Engineer: The target is an archaeal small nuclear ribonucleoprotein, with this sequence: MTFMDEYKPFDMIHKSLNKTVVIALKDGRFLKGRLIGYDTELNLSMDNAEIFNDEMKKKLGVVVIRKNNVISFTPGDTL

The starting minibinder is: MSLFEKLEALNPDGQLFILSHKNYDIFFGRDLEDGEYFAFIARNSDDDEPNPPLAEFESKDKLEVINKIVEFLEQ

A model of the two together, with the target as the first chain:
Amino acid sequence: MTFMDEYKPFDMIHKSLNKTVVIALKDGRFLKGRLIGYDTELNLSMDNAEIFNDEMKKKLGVVVIRKNNVISFTPGDTL
Amino acid sequence: MSLFEKLEALNPDGQLFILSHKNYDIFFGRDLEDGEYFAFIARNSDDDEPNPPLAEFESKDKLEVINKIVEFLEQ
Repeated sequence: MTFMDEYKPFDMIHKSLNKTVVIALKDGRFLKGRLIGYDTELNLSMDNAEIFNDEMKKKLGVVVIRKNNVISFTPGDTL
Repeated sequence: MSLFEKLEALNPDGQLFILSHKNYDIFFGRDLEDGEYFAFIARNSDDDEPNPPLAEFESKDKLEVINKIVEFLEQ
């Protein structure tokens, strides 16, 4: 990722604060919840979080996700 | 601190923990719907390639889940 590409993720993530987002994880599961924070390392925190795939769903509460666990970030509620 | 001691010290009621141990990520939590403790084990990687889960554990007994994590990872 180039220097310019780092600033694009921050802007998209910042605009999603306090909104429901969906994060695709490297293990083939998804996290859905309200984005409540992020830091300069692109660690994300969410509340009202659920982890799920086609076969399972678990309600979790709060989660902190590091960028190395993430494949994609979907702003807004599409689920 | 041993892996067992790290996991035992965590309280996943209302929070999912994601820990790194060697080449693995450990997801450790409790499902708020049925109260079962659970874990997912995945290989960690710095690239964007998908890493399917290697193991999954669930139990109403927190220590049973922790013991299964330790047995799987510290062979």

All structures and binding effects here are predicted rather than measured, and may be mistaken.

Suppose the binder carries Gln15Met+Pro53Tyr. Does it become a poorer binder?

Analyst: Yes, it is predicted to be poorer. Met15 keeps the loop's backbone hydrogen bond to target Leu60 and adds packing against target Val62. Tyr53 trades proline's contact with target Asp27 for Arg29, and binder Asp47 loses its backbone bond to target Lys26. The starting design remains the parent sequence.

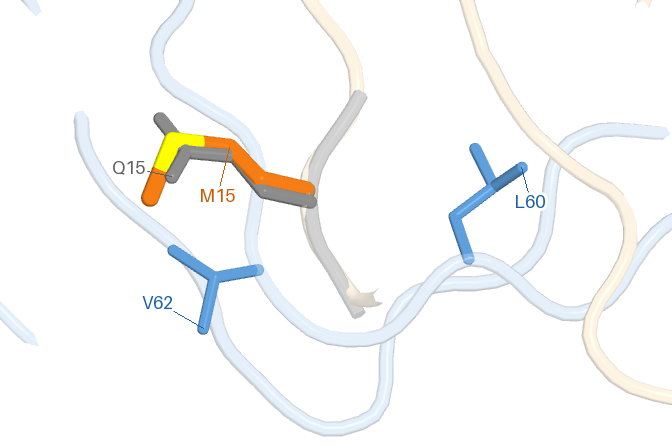
Gln15Met beside target Leu60 and Val62, with the old side chain gray, the new one orange and target residues blue. Here and below, any dashes link polar atoms that lie close in one sampled model; only those that persist from model to model count as bonds in the text.

Engineer: I'd like your opinion on whether Leu16Ile+Leu19Gln pushes affinity up or down.

Analyst: Neither direction, the prediction suggests, but the binder sits differently. Its loop residue Leu16 rests against target Leu60 and Val63 and pairs backbones with Val62. Ile16 instead meets target Pro9, Met12, Ile13 and Phe73. Binder position 19 has no consistent contact either way. The mutant is set aside.

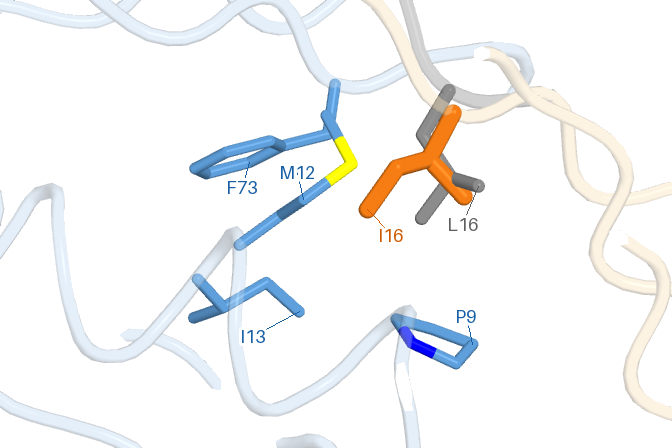
Leu16Ile with target Pro9, Met12, Ile13 and Phe73, the old binder superimposed on the new pose.

Engineer: Does the Glu33Asp+Phe40Ile mutant still hold onto the target as well?

Analyst: No, its predicted hold is far weaker, with no reliable placement. In the parent sequence, loop residue Glu33 forms a salt bridge with target Lys59, while Phe40, on the third strand, lies against target Arg29, Ile51, Met56 and Lys58. Both replacements have less reach, though neither can be blamed separately.

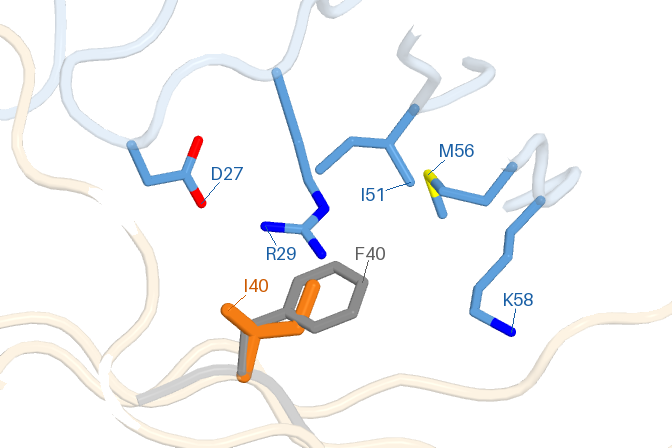
Phe40Ile overlaid on the parent pose, near target Arg29, Ile51, Met56 and Lys58.

Engineer: If Ile18His+Asn51His is present, is the binder poorer?

Analyst: Yes, much poorer by prediction, and no convincing complex emerges. Ile18, on the binder's first strand, grazes target Val63, Val64 and Asn69, while loop residue Asn51 pairs backbones with target Lys26. A polar histidine may be unsuited to those valines, but either mutation could be responsible.

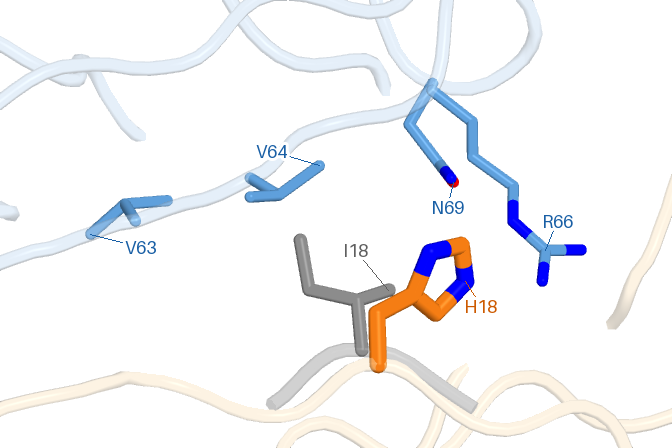
Ile18His beside target Val63, Val64, Arg66 and Asn69.

Engineer: Which way does Gly14Tyr+Asn51Met push affinity?

Analyst: Sharply down in the prediction, leaving the binding mode uncertain. Both original loop residues bond through their backbones, Gly14 to target Val62 and Asn51 to target Lys26. Glycine may permit a bend that tyrosine resists, although the pair doesn't isolate that effect.

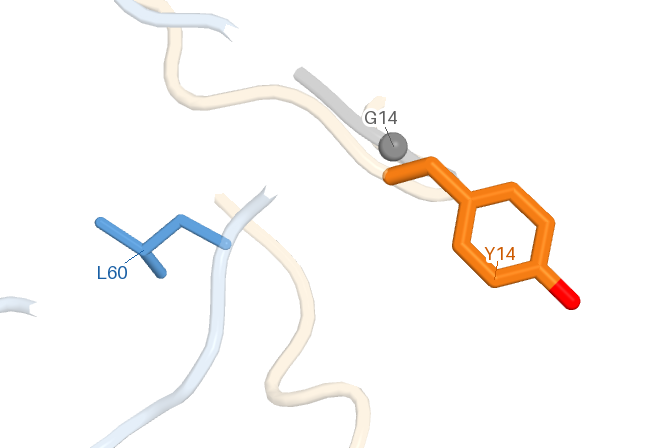
Gly14Tyr overlaid on the parent pose, beside target Leu60.

Engineer: With Ala42Met+Ser45Thr, does the binder hold on as well as before?

Analyst: Yes, and it is expected to hold even better. On the third strand, Ala42 only brushes target Asp27, whereas Met42 rests against both Lys26 and Asp27. Loop residue Thr45 keeps serine's backbone bond to target Lys26 and adds a side-chain hydrogen bond to it. Elsewhere, binder Gln15 and Ile18 gain packing against target Val62 and Ile65 respectively, and binder Asp25 bonds to target Asn68. A closer fit around the target's Lys26 loop plausibly helps. This mutant becomes the parent sequence.

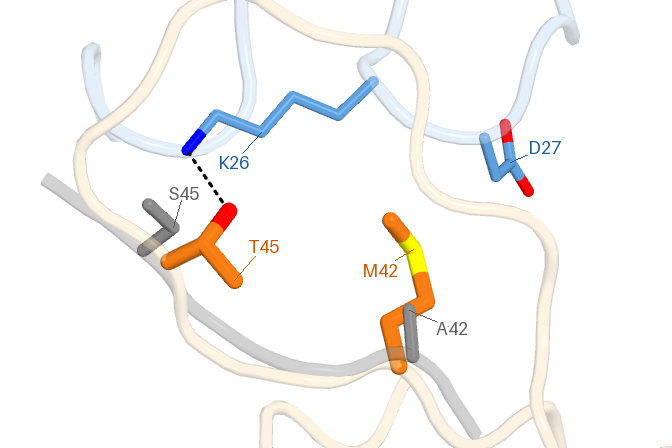
Ala42Met+Ser45Thr beside target Lys26 and Asp27.

Engineer: Suppose Asp25Asn+Asn51Trp is added. Does binding suffer?

Analyst: Yes, predicted binding suffers greatly, and no dependable pose remains. Asp25, on the binder's second strand, forms a salt bridge with target Arg66 and hydrogen bonds with Asn68 and Asn69. Asparagine removes the charge, while bulky Trp51 might disturb the backbone pairing with target Lys26. Either could matter.

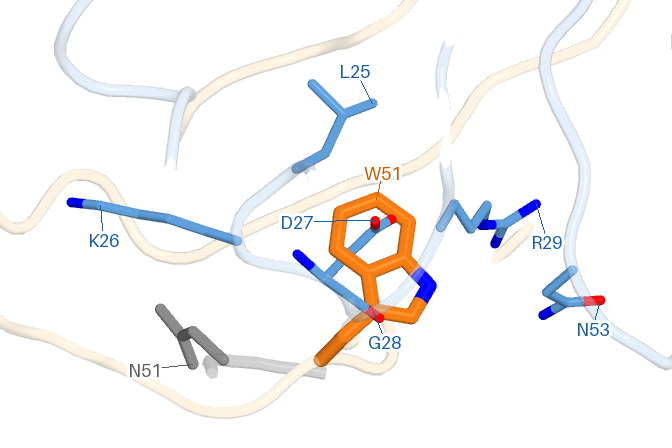
Asn51Trp overlaid on the parent pose, near target Leu25 through Arg29 and Asn53.

Engineer: In your view, does Leu32Ile+Thr45Tyr raise or lower affinity?

Analyst: It lowers modelled affinity a great deal. Loop residue Ile32 keeps leucine's backbone bond to target Lys59 and its packing against Lys59 and Leu60. Tyr45 retains the backbone bond to target Lys26 but loses threonine's side-chain bond. That may contribute, though the contacts hardly explain so large a drop.

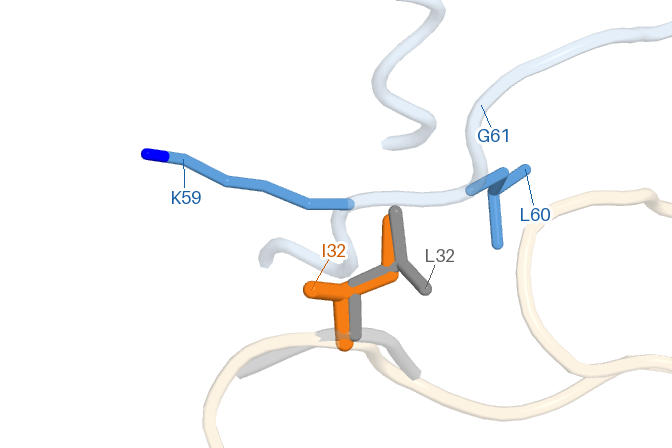
Leu32Ile beside target Lys59, Leu60 and Gly61.

Engineer: Does the Ile18Leu+Arg30Ala mutant keep its grip?

Analyst: No, its computed grip is much weaker. Ile18 lies against hydrophobic target Ile65, whereas Leu18 meets Arg66 instead. Binder position 30, on the second strand, only skims target Lys59 and Leu60 either way. Binder Gln15 also loses its packing with target Val62, and Thr45 its side-chain bond to target Lys26, so the disturbance seems to spread.

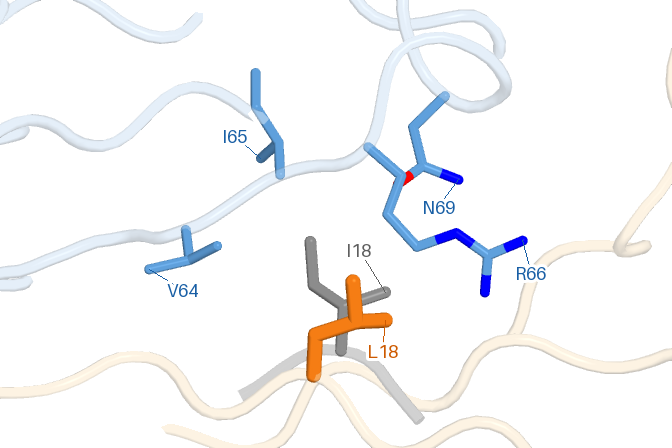
Ile18Leu beside target Val64, Ile65, Arg66 and Asn69.

Engineer: Would Gln15Asp+Met42Glu make this a poorer binder?

Analyst: Yes, a far poorer one is predicted, without a trustworthy pose. Binder Gln15 contacts target Leu60 and Val62, and Met42 covers target Lys26 and Asp27. The mutations would put one negative charge beside hydrophobic residues and another beside an aspartate, both plausibly costly.

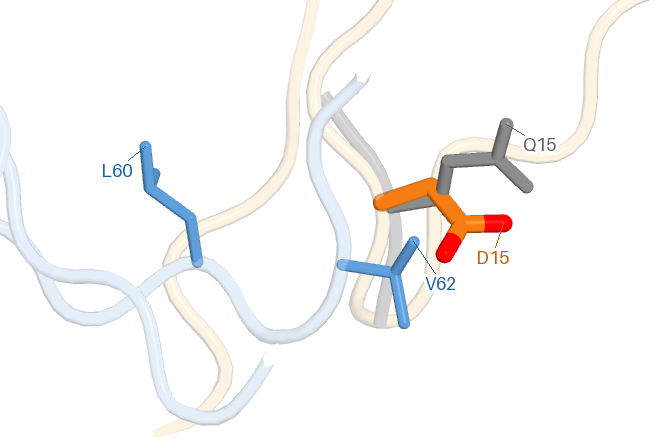
Gln15Asp overlaid on the parent pose, beside target Leu60 and Val62.

Engineer: Does Ser20Pro+Pro53Ala move affinity up or down?

Analyst: Up, according to the prediction, although the contacts don't explain why. On the first strand, Pro20 gives up serine's hydrogen bond to target Arg66 for a glancing touch. Ala53 meets target Asp27 more lightly than proline does, and binder Ile18 loses its packing with target Ile65. Altered backbone preferences might be involved. Both mutations enter the parent sequence.

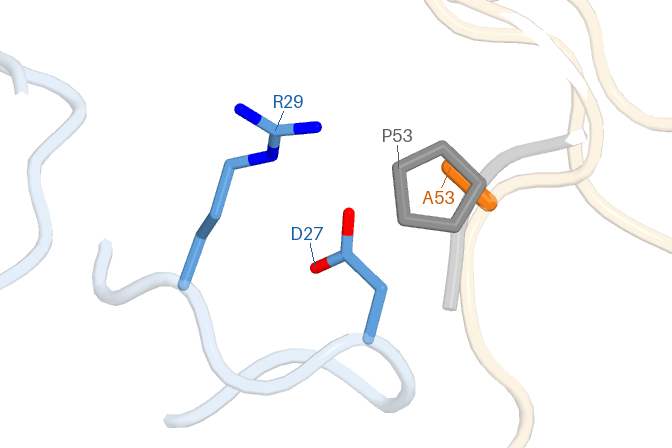
Pro53Ala beside target Asp27 and Arg29.

Engineer: Is the target held as well with Asp47Glu+Glu49Arg?

Analyst: Yes, about as well in the model. Both sit in a binder loop: position 47 keeps its backbone bond to target Lys26, and position 49 only grazes that lysine with either charge. New packing, including binder Ile18 and Phe27 against target Ile65, may offset contacts lost by binder Gln15 and Thr45. The parent sequence stays.

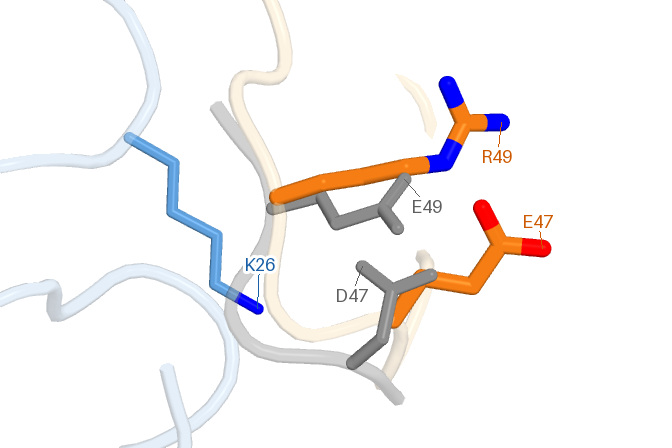
Asp47Glu+Glu49Arg beside target Lys26.

Engineer: Suppose the binder has Phe40Ile+Asn51Glu. Is it poorer?

Analyst: No, it is predicted to be better, and becomes the parent sequence. Ile40 keeps contact with target Arg29 but gives up Ile51. Glu51 preserves the backbone pairing with target Lys26, whose positive charge may suit it. Binder Ile18 gains a backbone bond to target Arg66 and packing with Asn69, and Pro20 settles against that arginine. Meanwhile, binder Phe27 and Met42 lose packing with target Asn69 and Lys26 respectively.

Neither mutation earns the credit alone. Still, Ile40 is tolerated here, which casts suspicion on its earlier partner Glu33Asp, albeit in a different background.

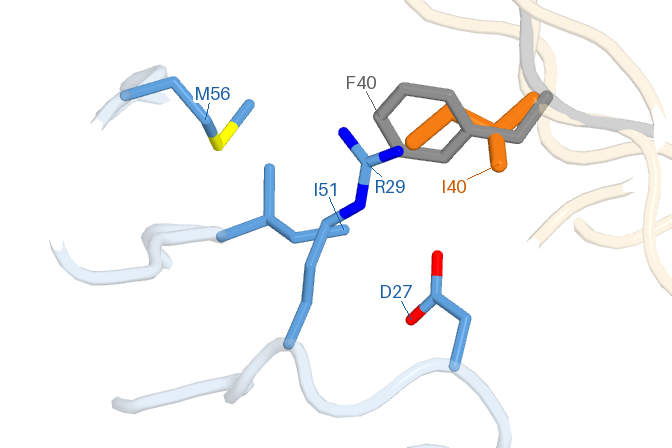
Phe40Ile beside target Asp27, Arg29, Ile51 and Met56.

Engineer: What is your reading of Asp48Asn+Gln75Asn, affinity up or down?

Analyst: Neither, it seems from the prediction. Binder loop residue Asp48 brushes target Ile71, and Asn48 adds only faint contacts with target Lys26, Asn68 and Val70. The binder's terminal position 75 has no lasting contact in either form. Binder Ile18 and Asp47 lose backbone bonds to the target at little apparent cost. These mutations aren't kept.

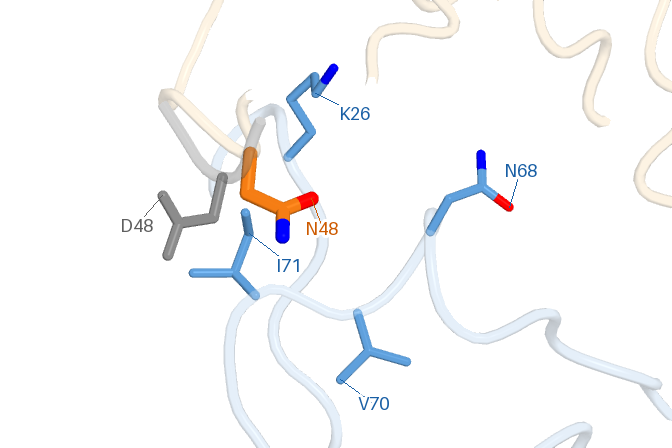
Asp48Asn beside target Lys26, Asn68, Val70 and Ile71.

Engineer: Does the Phe38Tyr+Pro52His mutant hold on as firmly as before?

Analyst: No, it is modelled as holding far less firmly. Phe38, on the third strand, lies against target Lys58 and Leu60. Tyr38 keeps Lys58 but leaves Leu60, touching target Met56 and hydrogen bonding to Arg29. Binder loop position 52 scarcely meets target Asp27 either way. Lost hydrophobic packing may outweigh both the new bond and a new salt bridge from binder Asp31 to target Lys58, though removing proline could also loosen the loop.

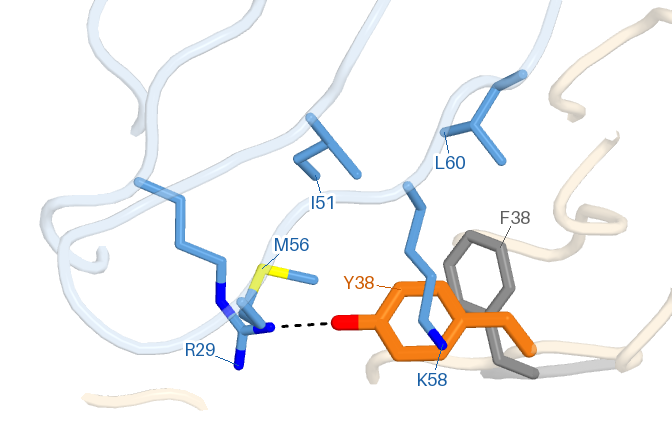
Phe38Tyr beside target Arg29, Ile51, Met56, Lys58 and Leu60.

Engineer: With Phe27Met+Leu32Ser present, would the binder be poorer?

Analyst: Yes, poorer by prediction. Met27, on the second strand, preserves phenylalanine's contact with target Leu25. Ser32 keeps the backbone pairing with target Lys59 and adds a hydrogen bond to that backbone, but loses leucine's packing against Lys59 and Leu60. The polar bond probably doesn't replace that burial.

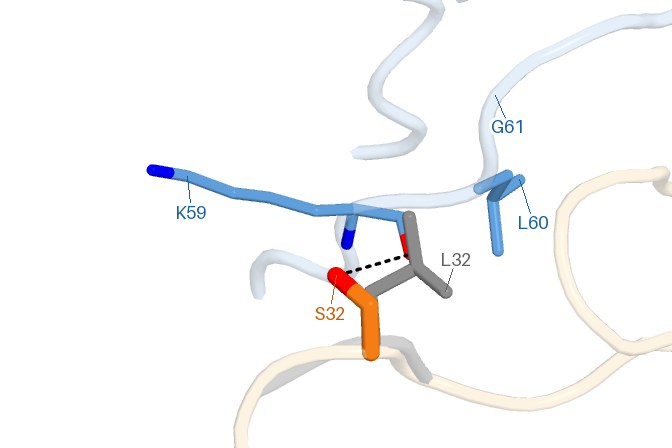
Leu32Ser beside target Lys59, Leu60 and Gly61.

Engineer: Which design comes out best overall?

Analyst: The one carrying Ser20Pro+Phe40Ile+Ala42Met+Ser45Thr+Asn51Glu+Pro53Ala, which is predicted to bind far better than the start, with a confidently modelled interface. Its sequence is: MSLFEKLEALNPDGQLFILPHKNYDIFFGRDLEDGEYFAIIMRNTDDDEPEPALAEFESKDKLEVINKIVEFLEQ

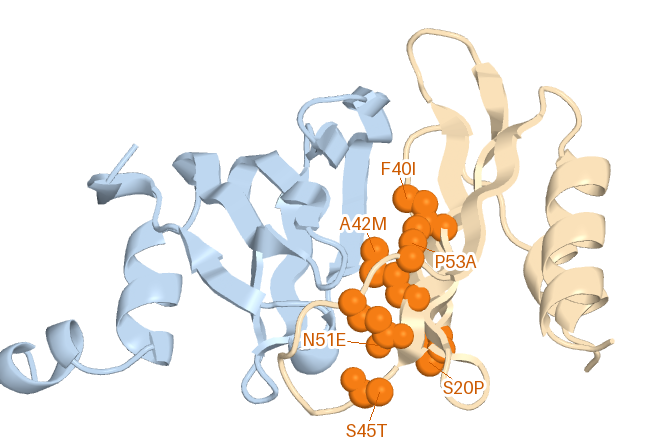
The final complex, with the target pale blue, the binder pale orange and side chains that differ from the start as orange spheres.

Engineer: What does this target want from a binder?

Analyst: The predictions favor backbone pairing from binder positions 14 to 16 with target Leu60 and Val62, and from position 32 with target Lys59. Hydrophobic binder Leu16, Leu32 and Phe38 gather around target Leu60, while Ile18 and Pro20 cover target Val63, Asn69 and Arg66.

They also favor acidic binder residues facing the target's basic ones: Glu33 with Lys59, Glu58 with Lys58, Glu56 with Arg29 and Asp47 with Lys26. Binder Asp25 bonds to target Asn68 and Asn69. Around the target's Lys26 loop, the preferred binder has methionine at 42 for packing, threonine at 45 for hydrogen bonding and glutamate at 51, which pairs through its backbone.

The predictions discourage acids at binder positions 15 and 42, tyrosine at 14, 38 or 45, histidine or leucine at 18, and giving up Asp25, Leu32 or Glu33. Because every mutation comes paired with another, each of these preferences remains an inference.